The starting design is an 81-residue helical minibinder, and its target is a YopX protein domain-containing protein from a marine sediment metagenome.

Target sequence, possibly one domain of the protein: MQTVHFVDQGQDFLEWDIEDGKVVGCRPFQGWVWEGTQVHNTDIQPGDILEITTPRGNRTTLNHPVERVEEGQHAEN

Starting binder sequence: NLRREIRRTRRTLERVERELERVAPGSRPSRQLVRAARRALRAAEENQDDERIARALAKASLILQLAEIFIQDARDELAAQ

Predicted starting complex, target first:
């Protein structure tokens, strides 16, 4: 599992947990359409532009690069 | 021109606010997105440093993109009902 972070002035303003090419967690916008969103990128690195397909099939590229990536499992449950 | 980008982003926020109210009235996720976008845009409007303005606009732009994606998914969900 990777967690990708979008950061402004040292503070995260969006985090997505990605497992097997799917968003499985999202902060702070909880219970959101982003969960189940397909992330087409593999082996995500800082600076990458994410390409996604939402649960309803809407495909786009995010207009902000990923700024930080964490590897491994988080204590989500 | 960063001032022009601020005005364009403000117009986008206002349009997104109206559309979210139409397709998902009272939605907590839409309120969270609008609040976050408004805060980021206000930071850009109040800043004097071009780099800080540009970063605040980039933040606002991503949040508004997420809101626009939500609007389209909400429309598609309603059409499927």
């Amino acid at each position: 599992m990777q967690t990708v972070h979008f950061v402004d002035q040292g503070q995260d303003f969006l985090e997505w947990d990605i497992e097997d090419g799917k968003v499985v967690g999202c902060r702070p916008f909880q219970g959101w359409v982003w969960e189940g969103t397909q992330v087409h990128n593999t082996d995500i690195q800082p600076g990458d532009i994410l390409e996604i397909t939402t649960p309803r099939g809407n495909r786009t590229t995010l207009n902000h690069p990923v700024e930080r990536v964490e590897e491994g499992q988080h204590a989500e449950n | 021109n960063l001032r022009r980008e601020i005005r364009r982003t403000r117009r986008t926020l206002e349009r997104v606010e109206r559309e979210l109210e139409r397709v998902a009235p009272g939605s907590r996720p839409s309120r969270q997105l609008v609040r976050a976008a408004r805060r980021a845009l206000r930071a850009a409007e109040e800043n004097q440093d071009d780099e800080r303005i540009a970063r605040a606009l980039a933040k606002a732009s991503l949040i508004l993109q997420l809101a626009e994606i939500f609007i389209q998914d909400a429309r598609d969900e309603l059409a499927a009902q």

All structures and outcomes here are computed predictions, with no binding measured.

The binder's third helix supplies most of the interface. Its Leu62, Ile63, Leu66, Ile69 and Phe70 cover a hydrophobic target surface that includes Phe6, Phe13, Leu14, Trp32, Val33 and Trp34. At one end, binder Lys59 forms a salt bridge with target Asp8; at the other, binder Asp73 and Asp76 hydrogen-bond to target Asn58. From the second helix, Pro29, Gln32, Leu33 and Ala36 lie against target Phe29 and Trp32. Every substitution is in the binder, and this design is the first running best.

## Design 1

The variant with glutamine 32 to alanine, arginine 55 to glutamate and phenylalanine 70 to isoleucine is predicted to bind far worse. Binder Phe70 covers target Trp32 and Val33, whereas Ile70 meets target Trp34, and binder Ile63 leaves target Phe13. Lost aromatic packing is a plausible cause, though the substitutions cannot be separated.

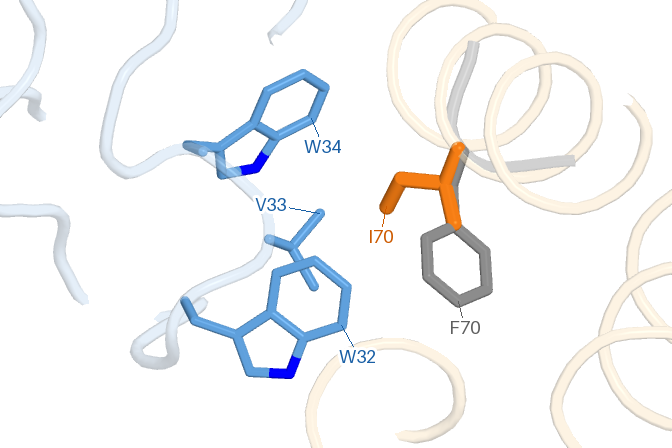
Phenylalanine 70 to isoleucine, with the old side chain gray, the new one orange, and target Trp32, Val33 and Trp34 blue. Dashes in these pictures mark polar contacts in a single prediction; some don't hold up in repeat predictions, and the text doesn't count them.

## Design 2

With isoleucine 69 to methionine and glutamine 72 to tyrosine, the complex is expected to form less readily. Binder Met69 keeps target Trp34 and Thr60 and adds Thr54, while binder Tyr72 rests on target Asn58, which glutamine only grazes. These added contacts do not explain the decline.

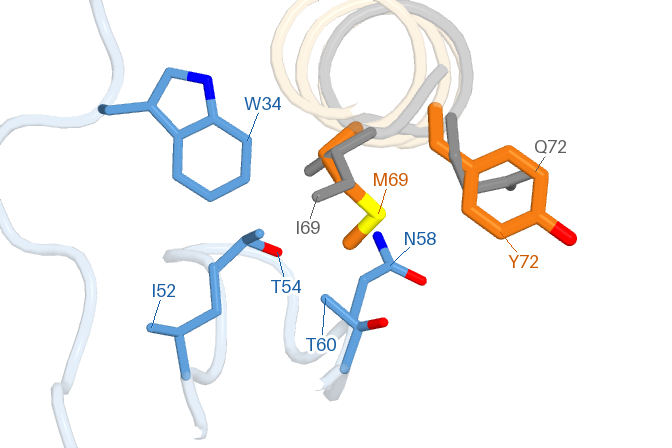
Isoleucine 69 to methionine and glutamine 72 to tyrosine, with target Trp34, Thr54, Asn58 and Thr60.

## Design 3

Together, proline 29 to leucine, arginine 55 to glutamate and glutamate 77 to aspartate are predicted to benefit binding. Binder position 29 moves from target Trp32 to Phe29 and Trp34, aromatic partners that suit leucine, and binder Ile63 also reaches target Phe29. Binder Asp77 gains a salt bridge with target Arg56. These gains may outweigh placing binder Glu55 near the like charge of target Asp8. All three substitutions carry forward in the new running best.

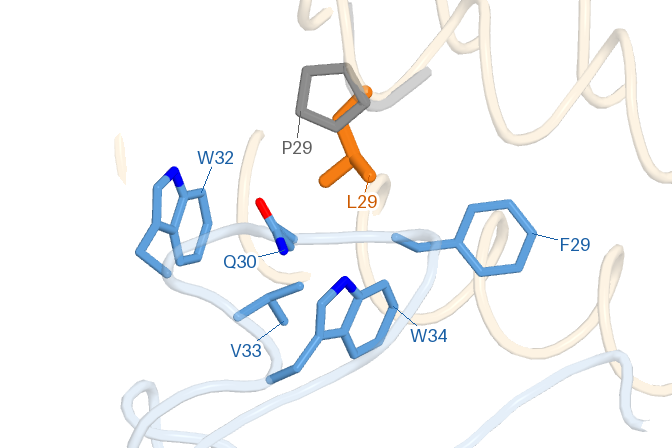
Proline 29 to leucine, with target Phe29, Trp32 and Trp34.

## Design 4

The variant with leucine 29 to threonine, aspartate 73 to tyrosine and aspartate 76 to threonine binds worse in the prediction. Binder Thr29 loses leucine's aromatic partners. Binder Tyr73 gives up hydrogen bonds to target Thr54 and Asn58, and binder Thr76 bonds to target Arg56 instead of Asn58. The salt bridge from binder Asp77 also goes, so both packing and polar losses may contribute.

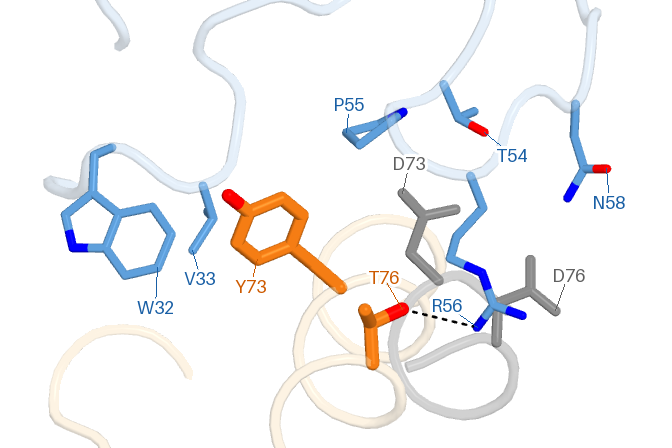
Aspartate 73 to tyrosine and aspartate 76 to threonine, with target Thr54, Pro55, Arg56 and Asn58.

## Design 5

If the binder takes leucine 29 to asparagine and aspartate 76 to asparagine, the complex is predicted to form less readily. Binder Asn29 shifts to target Trp32, and target Phe29 loses binder Ile63 and Leu66 as well. Binder Asn76 lacks aspartate's charge, which may explain its lost contact with target Arg56, and it no longer hydrogen-bonds to target Asn58.

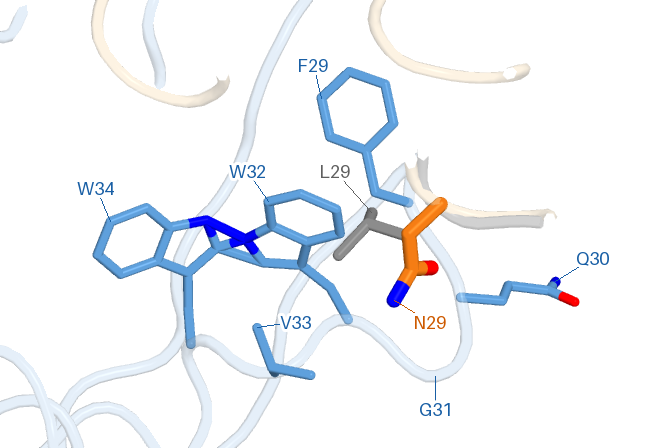
Leucine 29 to asparagine, with target Phe29, Trp32 and Trp34.

## Design 6

Aspartate 73 to glutamate with aspartate 77 to glutamate is expected to improve binding over the running best. Binder Glu73 keeps the hydrogen bonds to target Thr54 and Asn58 and adds one to the backbone of target Arg56, plausibly through its longer reach. Binder Glu77, the starting residue restored, still touches that arginine but without the salt bridge. Binder Leu62 also gains target Leu14. This becomes the running best.

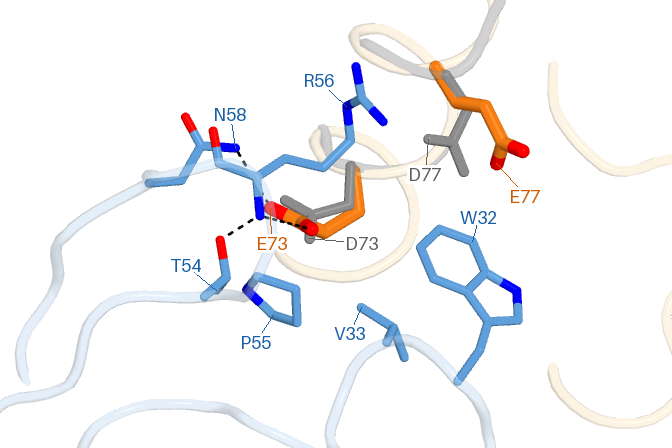
Aspartates 73 and 77 to glutamate, with target Thr54, Arg56 and Asn58.

## Design 7

The variant with arginine 52 to lysine and leucine 66 to phenylalanine is computed to bind worse. Binder Lys52 loses the hydrogen bond to target Gln9. Binder Phe66 reaches target Trp16 and Leu62 but leaves target Phe29, while the binder's own Leu62 and Ile69 lose some packing. The larger ring may displace its neighbours.

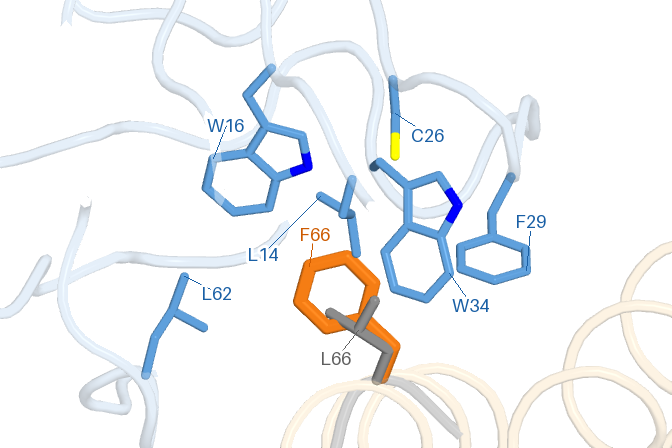
Leucine 66 to phenylalanine, with target Leu14, Trp16, Phe29 and Trp34.

## Design 8

With leucine 29 to glutamate, arginine 52 to alanine and lysine 59 to tryptophan, the complex is expected to form less readily. Binder Glu29 leaves target Phe29 and Trp34, and binder Ala52 loses target Gln9. Binder Trp59 lies on target Val7, Asp8 and Phe13 but cannot form lysine's salt bridge. Any of these losses could matter.

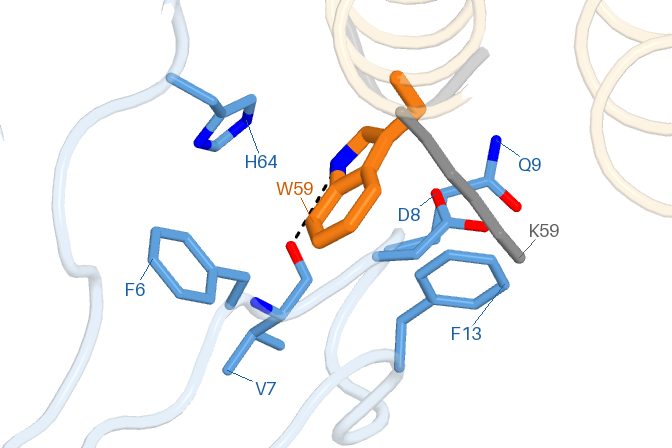
Lysine 59 to tryptophan, with target Val7, Asp8 and Phe13.

## Design 9

Arginine 52 to glutamine, serine 61 to phenylalanine and leucine 66 to phenylalanine are together predicted to be strongly detrimental. Binder positions 52 and 61 disengage, losing hydrogen bonds to target Gln9 and Asn63, respectively. Binder Phe66 reaches target Trp16 but holds neither Phe29 nor Trp34, again suggesting that a ring fits poorly here.

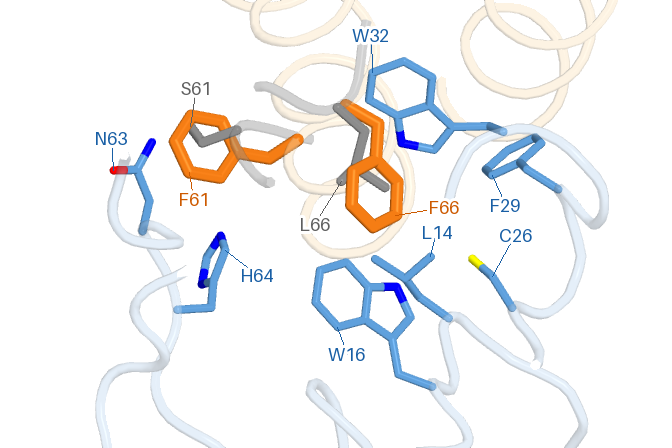
Leucine 66 and serine 61 to phenylalanine, with target Leu14, Trp16, Phe29 and Asn63.

## Design 10

The variant with leucine 29 to proline and glutamine 32 to glutamate is predicted to bind far worse. Binder Pro29 sits on target Gly31 and Trp32, and binder Ile63 and Leu66 lose target Phe29. Binder Glu32 loses the hydrogen bond to the backbone of target Pro28, presumably because a carboxylate cannot donate to a carbonyl.

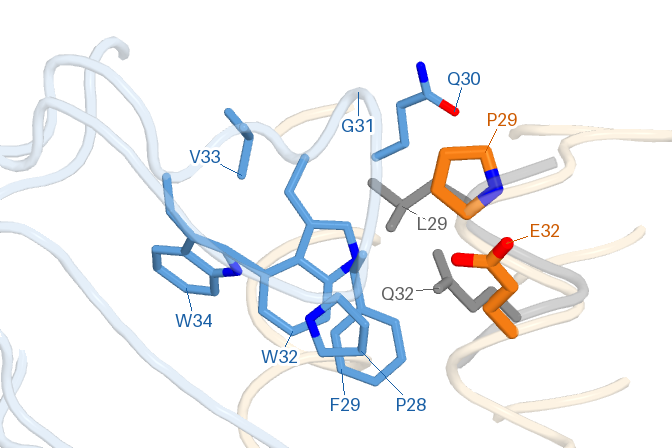
Leucine 29 to proline and glutamine 32 to glutamate, with target Pro28, Phe29, Gly31 and Trp32.

## Design 11

If the binder takes glutamine 32 to arginine and lysine 59 to phenylalanine, the complex is expected to form less readily. Binder Arg32 preserves glutamine's contacts. Binder Phe59 trades target Asp8 for Val7 and Asp12, and binder Leu62 comes off target Phe13. A new salt bridge from binder Arg39 to target Asp12 apparently does not compensate.

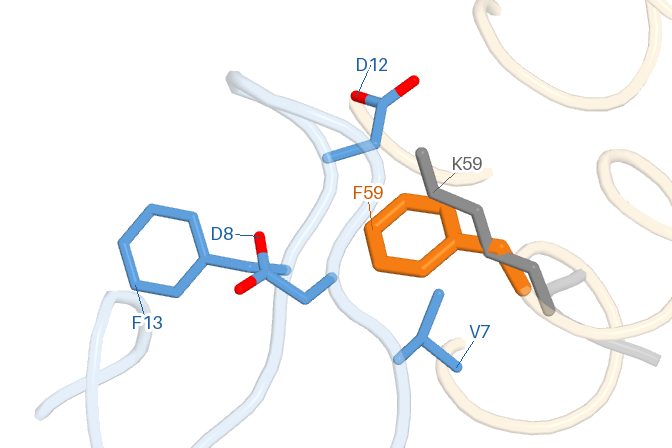
Lysine 59 to phenylalanine, with target Val7, Asp8, Asp12 and Phe13.

## Design 12

Arginine 52 to histidine, leucine 62 to alanine and phenylalanine 70 to leucine are together computed to harm binding greatly. Binder Ala62 keeps target Phe13 and His64 but loses target Phe6, Leu14 and Leu62. Binder Leu70 loses target Trp32, and binder His52 makes no hydrogen bond to target Gln9. The smaller side chains probably leave the hydrophobic interface underfilled.

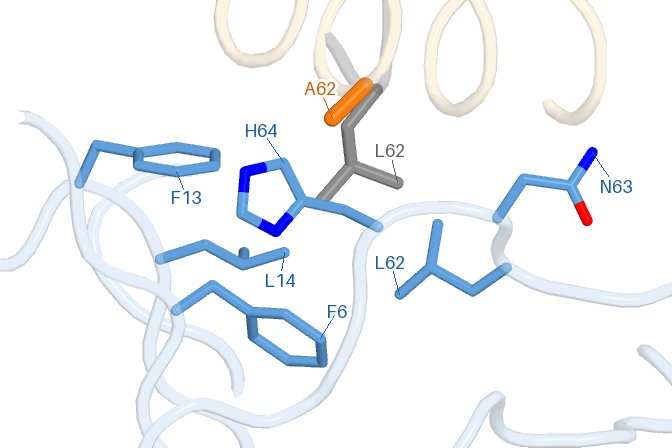
Leucine 62 to alanine, with target Phe6, Phe13, Leu14, Leu62 and His64.

## Design 13

The variant with leucine 29 to phenylalanine, lysine 59 to tyrosine and leucine 66 to valine binds far worse in the prediction. Binder Phe29 shifts to target Trp32, binder Tyr59 leaves target Asp8 and Phe13 for Val7, and binder Val66 retains only target Trp34. Shape seems to matter as well as hydrophobicity.

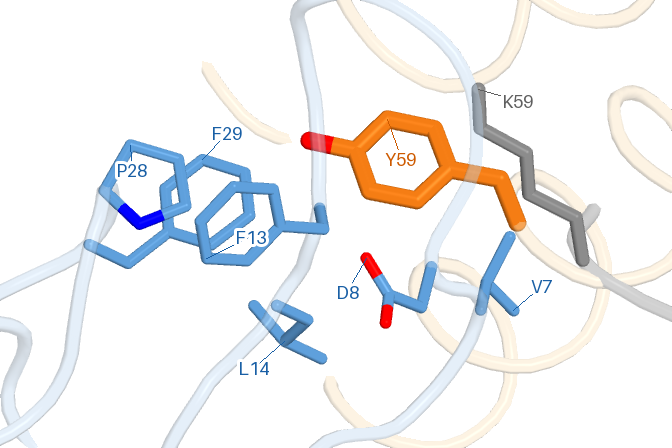
Lysine 59 to tyrosine, with target Val7, Asp8 and Phe13.

## Design 14

With leucine 33 to proline, alanine 36 to proline and glutamine 65 to arginine, the complex is predicted to form much less readily. The prolines may distort the second helix, as binder Leu29 and Gln32 both lose target Phe29. Binder Arg65 keeps the hydrogen bond to the backbone of target Thr61 but loses those to target Asn63, where glutamine's amide can both donate and accept.

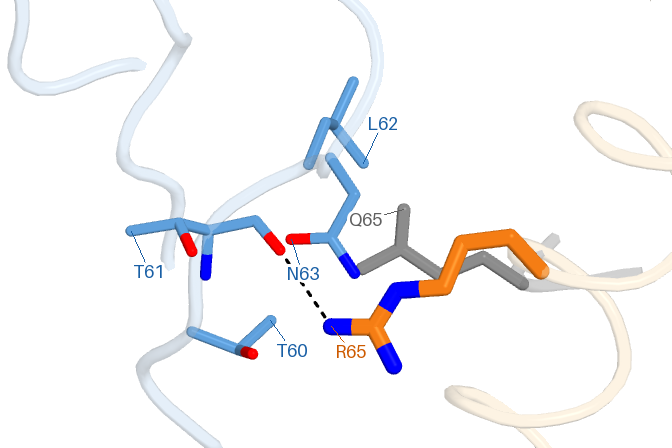
Glutamine 65 to arginine, with target Thr61, Leu62 and Asn63.

## Design 15

Lysine 59 to arginine with leucine 66 to isoleucine is expected to be detrimental to binding. Binder Arg59 keeps lysine's contacts, including the salt bridge. Binder Ile66 exchanges target Phe29 for Trp32, and binder Gln32 loses its bond to target Pro28. Branching closer to the backbone at position 66 may shift the fit.

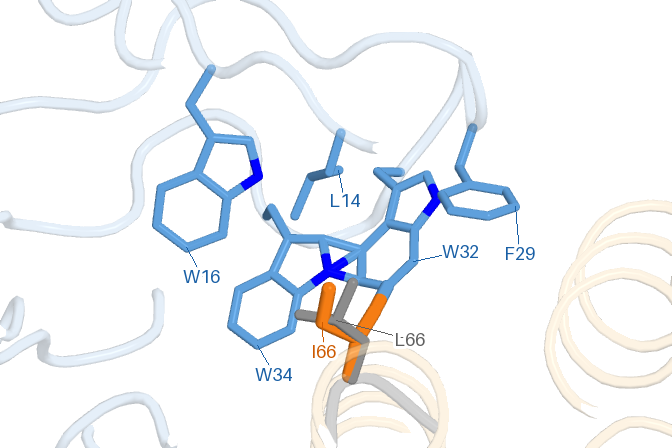
Leucine 66 to isoleucine, with target Leu14, Phe29, Trp32 and Trp34.

## Design 16

The variant with leucine 29 to proline and lysine 59 to serine is predicted to bind far worse. Binder Pro29 again moves to target Trp32, and binder Leu66 loses target Phe29. Binder Ser59 only brushes target Val7, leaving Asp8 and Phe13. Loosening two regions at once may explain the large decline.

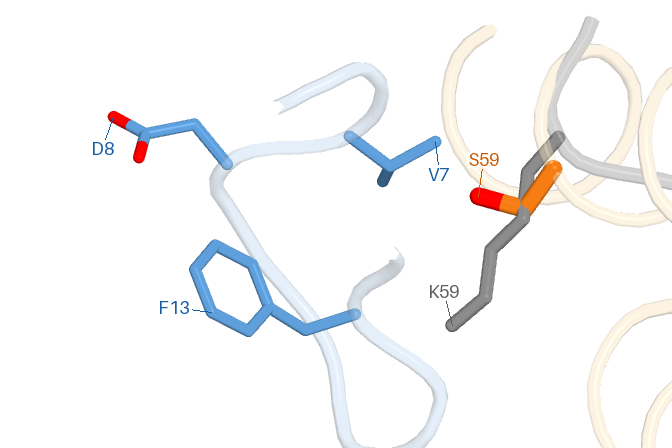
Lysine 59 to serine, with target Val7, Asp8 and Phe13.

## Design 17

If the binder takes leucine 66 to isoleucine and aspartate 76 to alanine, the complex is expected to form less readily. Binder Ile66 again misses target Phe29, and binder Ile69 leaves target Thr60. Binder Ala76 still touches target Arg56 but loses the hydrogen bond to Asn58. Either substitution could be responsible.

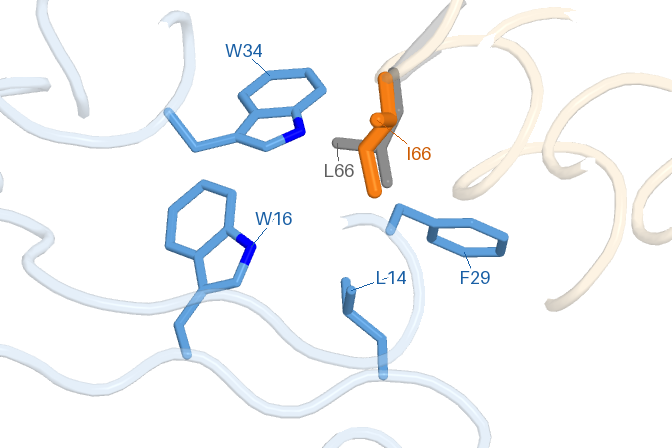
Leucine 66 to isoleucine, with target Leu14, Trp16, Phe29 and Trp34.

## Design 18

Glutamate 55 to lysine, isoleucine 63 to lysine and isoleucine 69 to histidine are together predicted to be strongly detrimental. The variant cannot be placed reliably on the target, so its contacts are unknown. In the running best, binder Ile63 covers target Phe13 and Phe29, and binder Ile69 covers target Trp34 and Thr60. Burying charged or polar groups there probably costs more than relieving repulsion with target Asp8 could return.

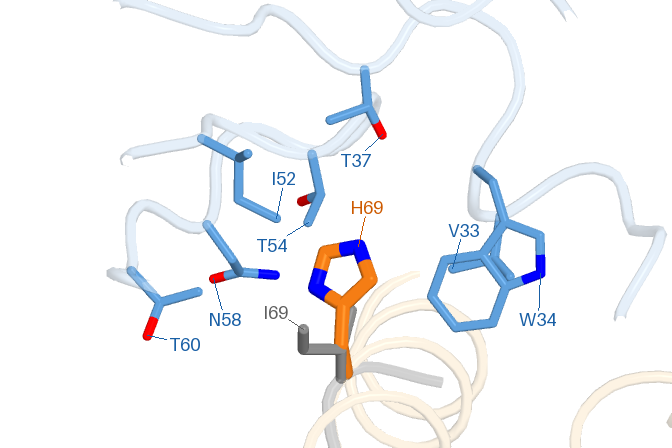
Isoleucine 69 to histidine, laid onto the running best's pose, with target Trp34, Thr54 and Thr60.

## Design 19

The variant with glutamine 32 to arginine and lysine 59 to serine is predicted to bind about equally, and the running best stays. Binder Arg32 keeps glutamine's contacts and adds a hydrogen bond to target Gln30. Unlike in design 16, binder Ser59 holds target Phe13 and hydrogen-bonds to Asp8. The salt bridge thus appears replaceable, at least alongside binder Arg32.

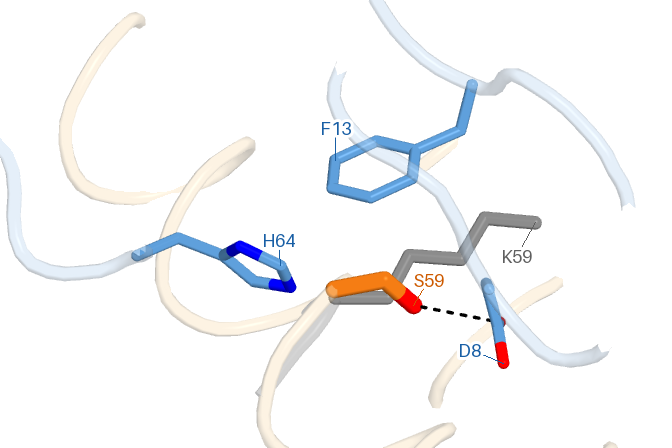
Lysine 59 to serine, with target Asp8, Phe13 and His64.

## The overall best

Design 6 is the overall best, with a confidently modelled interface and better predicted binding than the start. Its net substitutions are proline 29 to leucine, arginine 55 to glutamate and aspartate 73 to glutamate.

Final binder sequence: NLRREIRRTRRTLERVERELERVAPGSRLSRQLVRAARRALRAAEENQDDERIAEALAKASLILQLAEIFIQEARDELAAQ

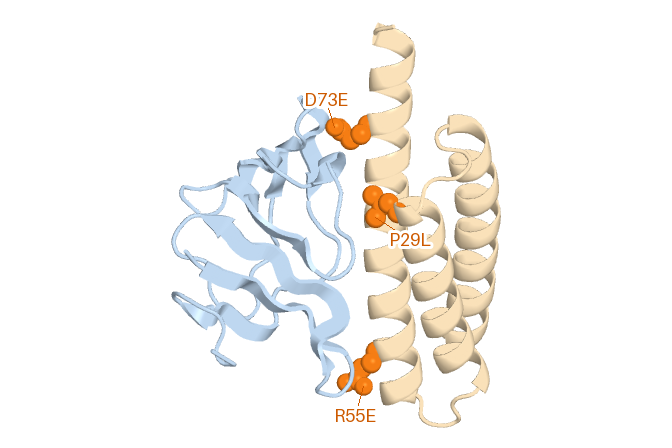
The final complex, with the target pale blue, the binder pale orange and side chains that differ from the start as orange spheres.

## What this target wants

The predictions favor a closely fitted hydrophobic face: binder Leu62 against target Phe6, Phe13 and Leu14; binder Leu29 and Leu66 spanning target Phe29 and Trp34; binder Ile63 and Ile69 alongside; and binder Phe70 over target Trp32 and Val33.

Around this face they favor hydrogen-bonding side chains: binder Arg52 to target Gln9, binder Gln65 to target Thr61 and Asn63, and acidic binder Glu73 and Asp76 beside target Arg56 and Asn58. Binder position 32 suits a donor, glutamine or arginine. Position 59 suits a residue that holds both target Asp8 and Phe13, as lysine does.

They disfavor smaller residues at binder positions 62 and 70, polar ones at 29, 63 and 69, aromatic rings at 29, 59 and 66, isoleucine or valine at 66, and prolines in the second helix. Because every design combines substitutions, these preferences are inferences, and binder Glu55, close to target Asp8, may simply be a passenger.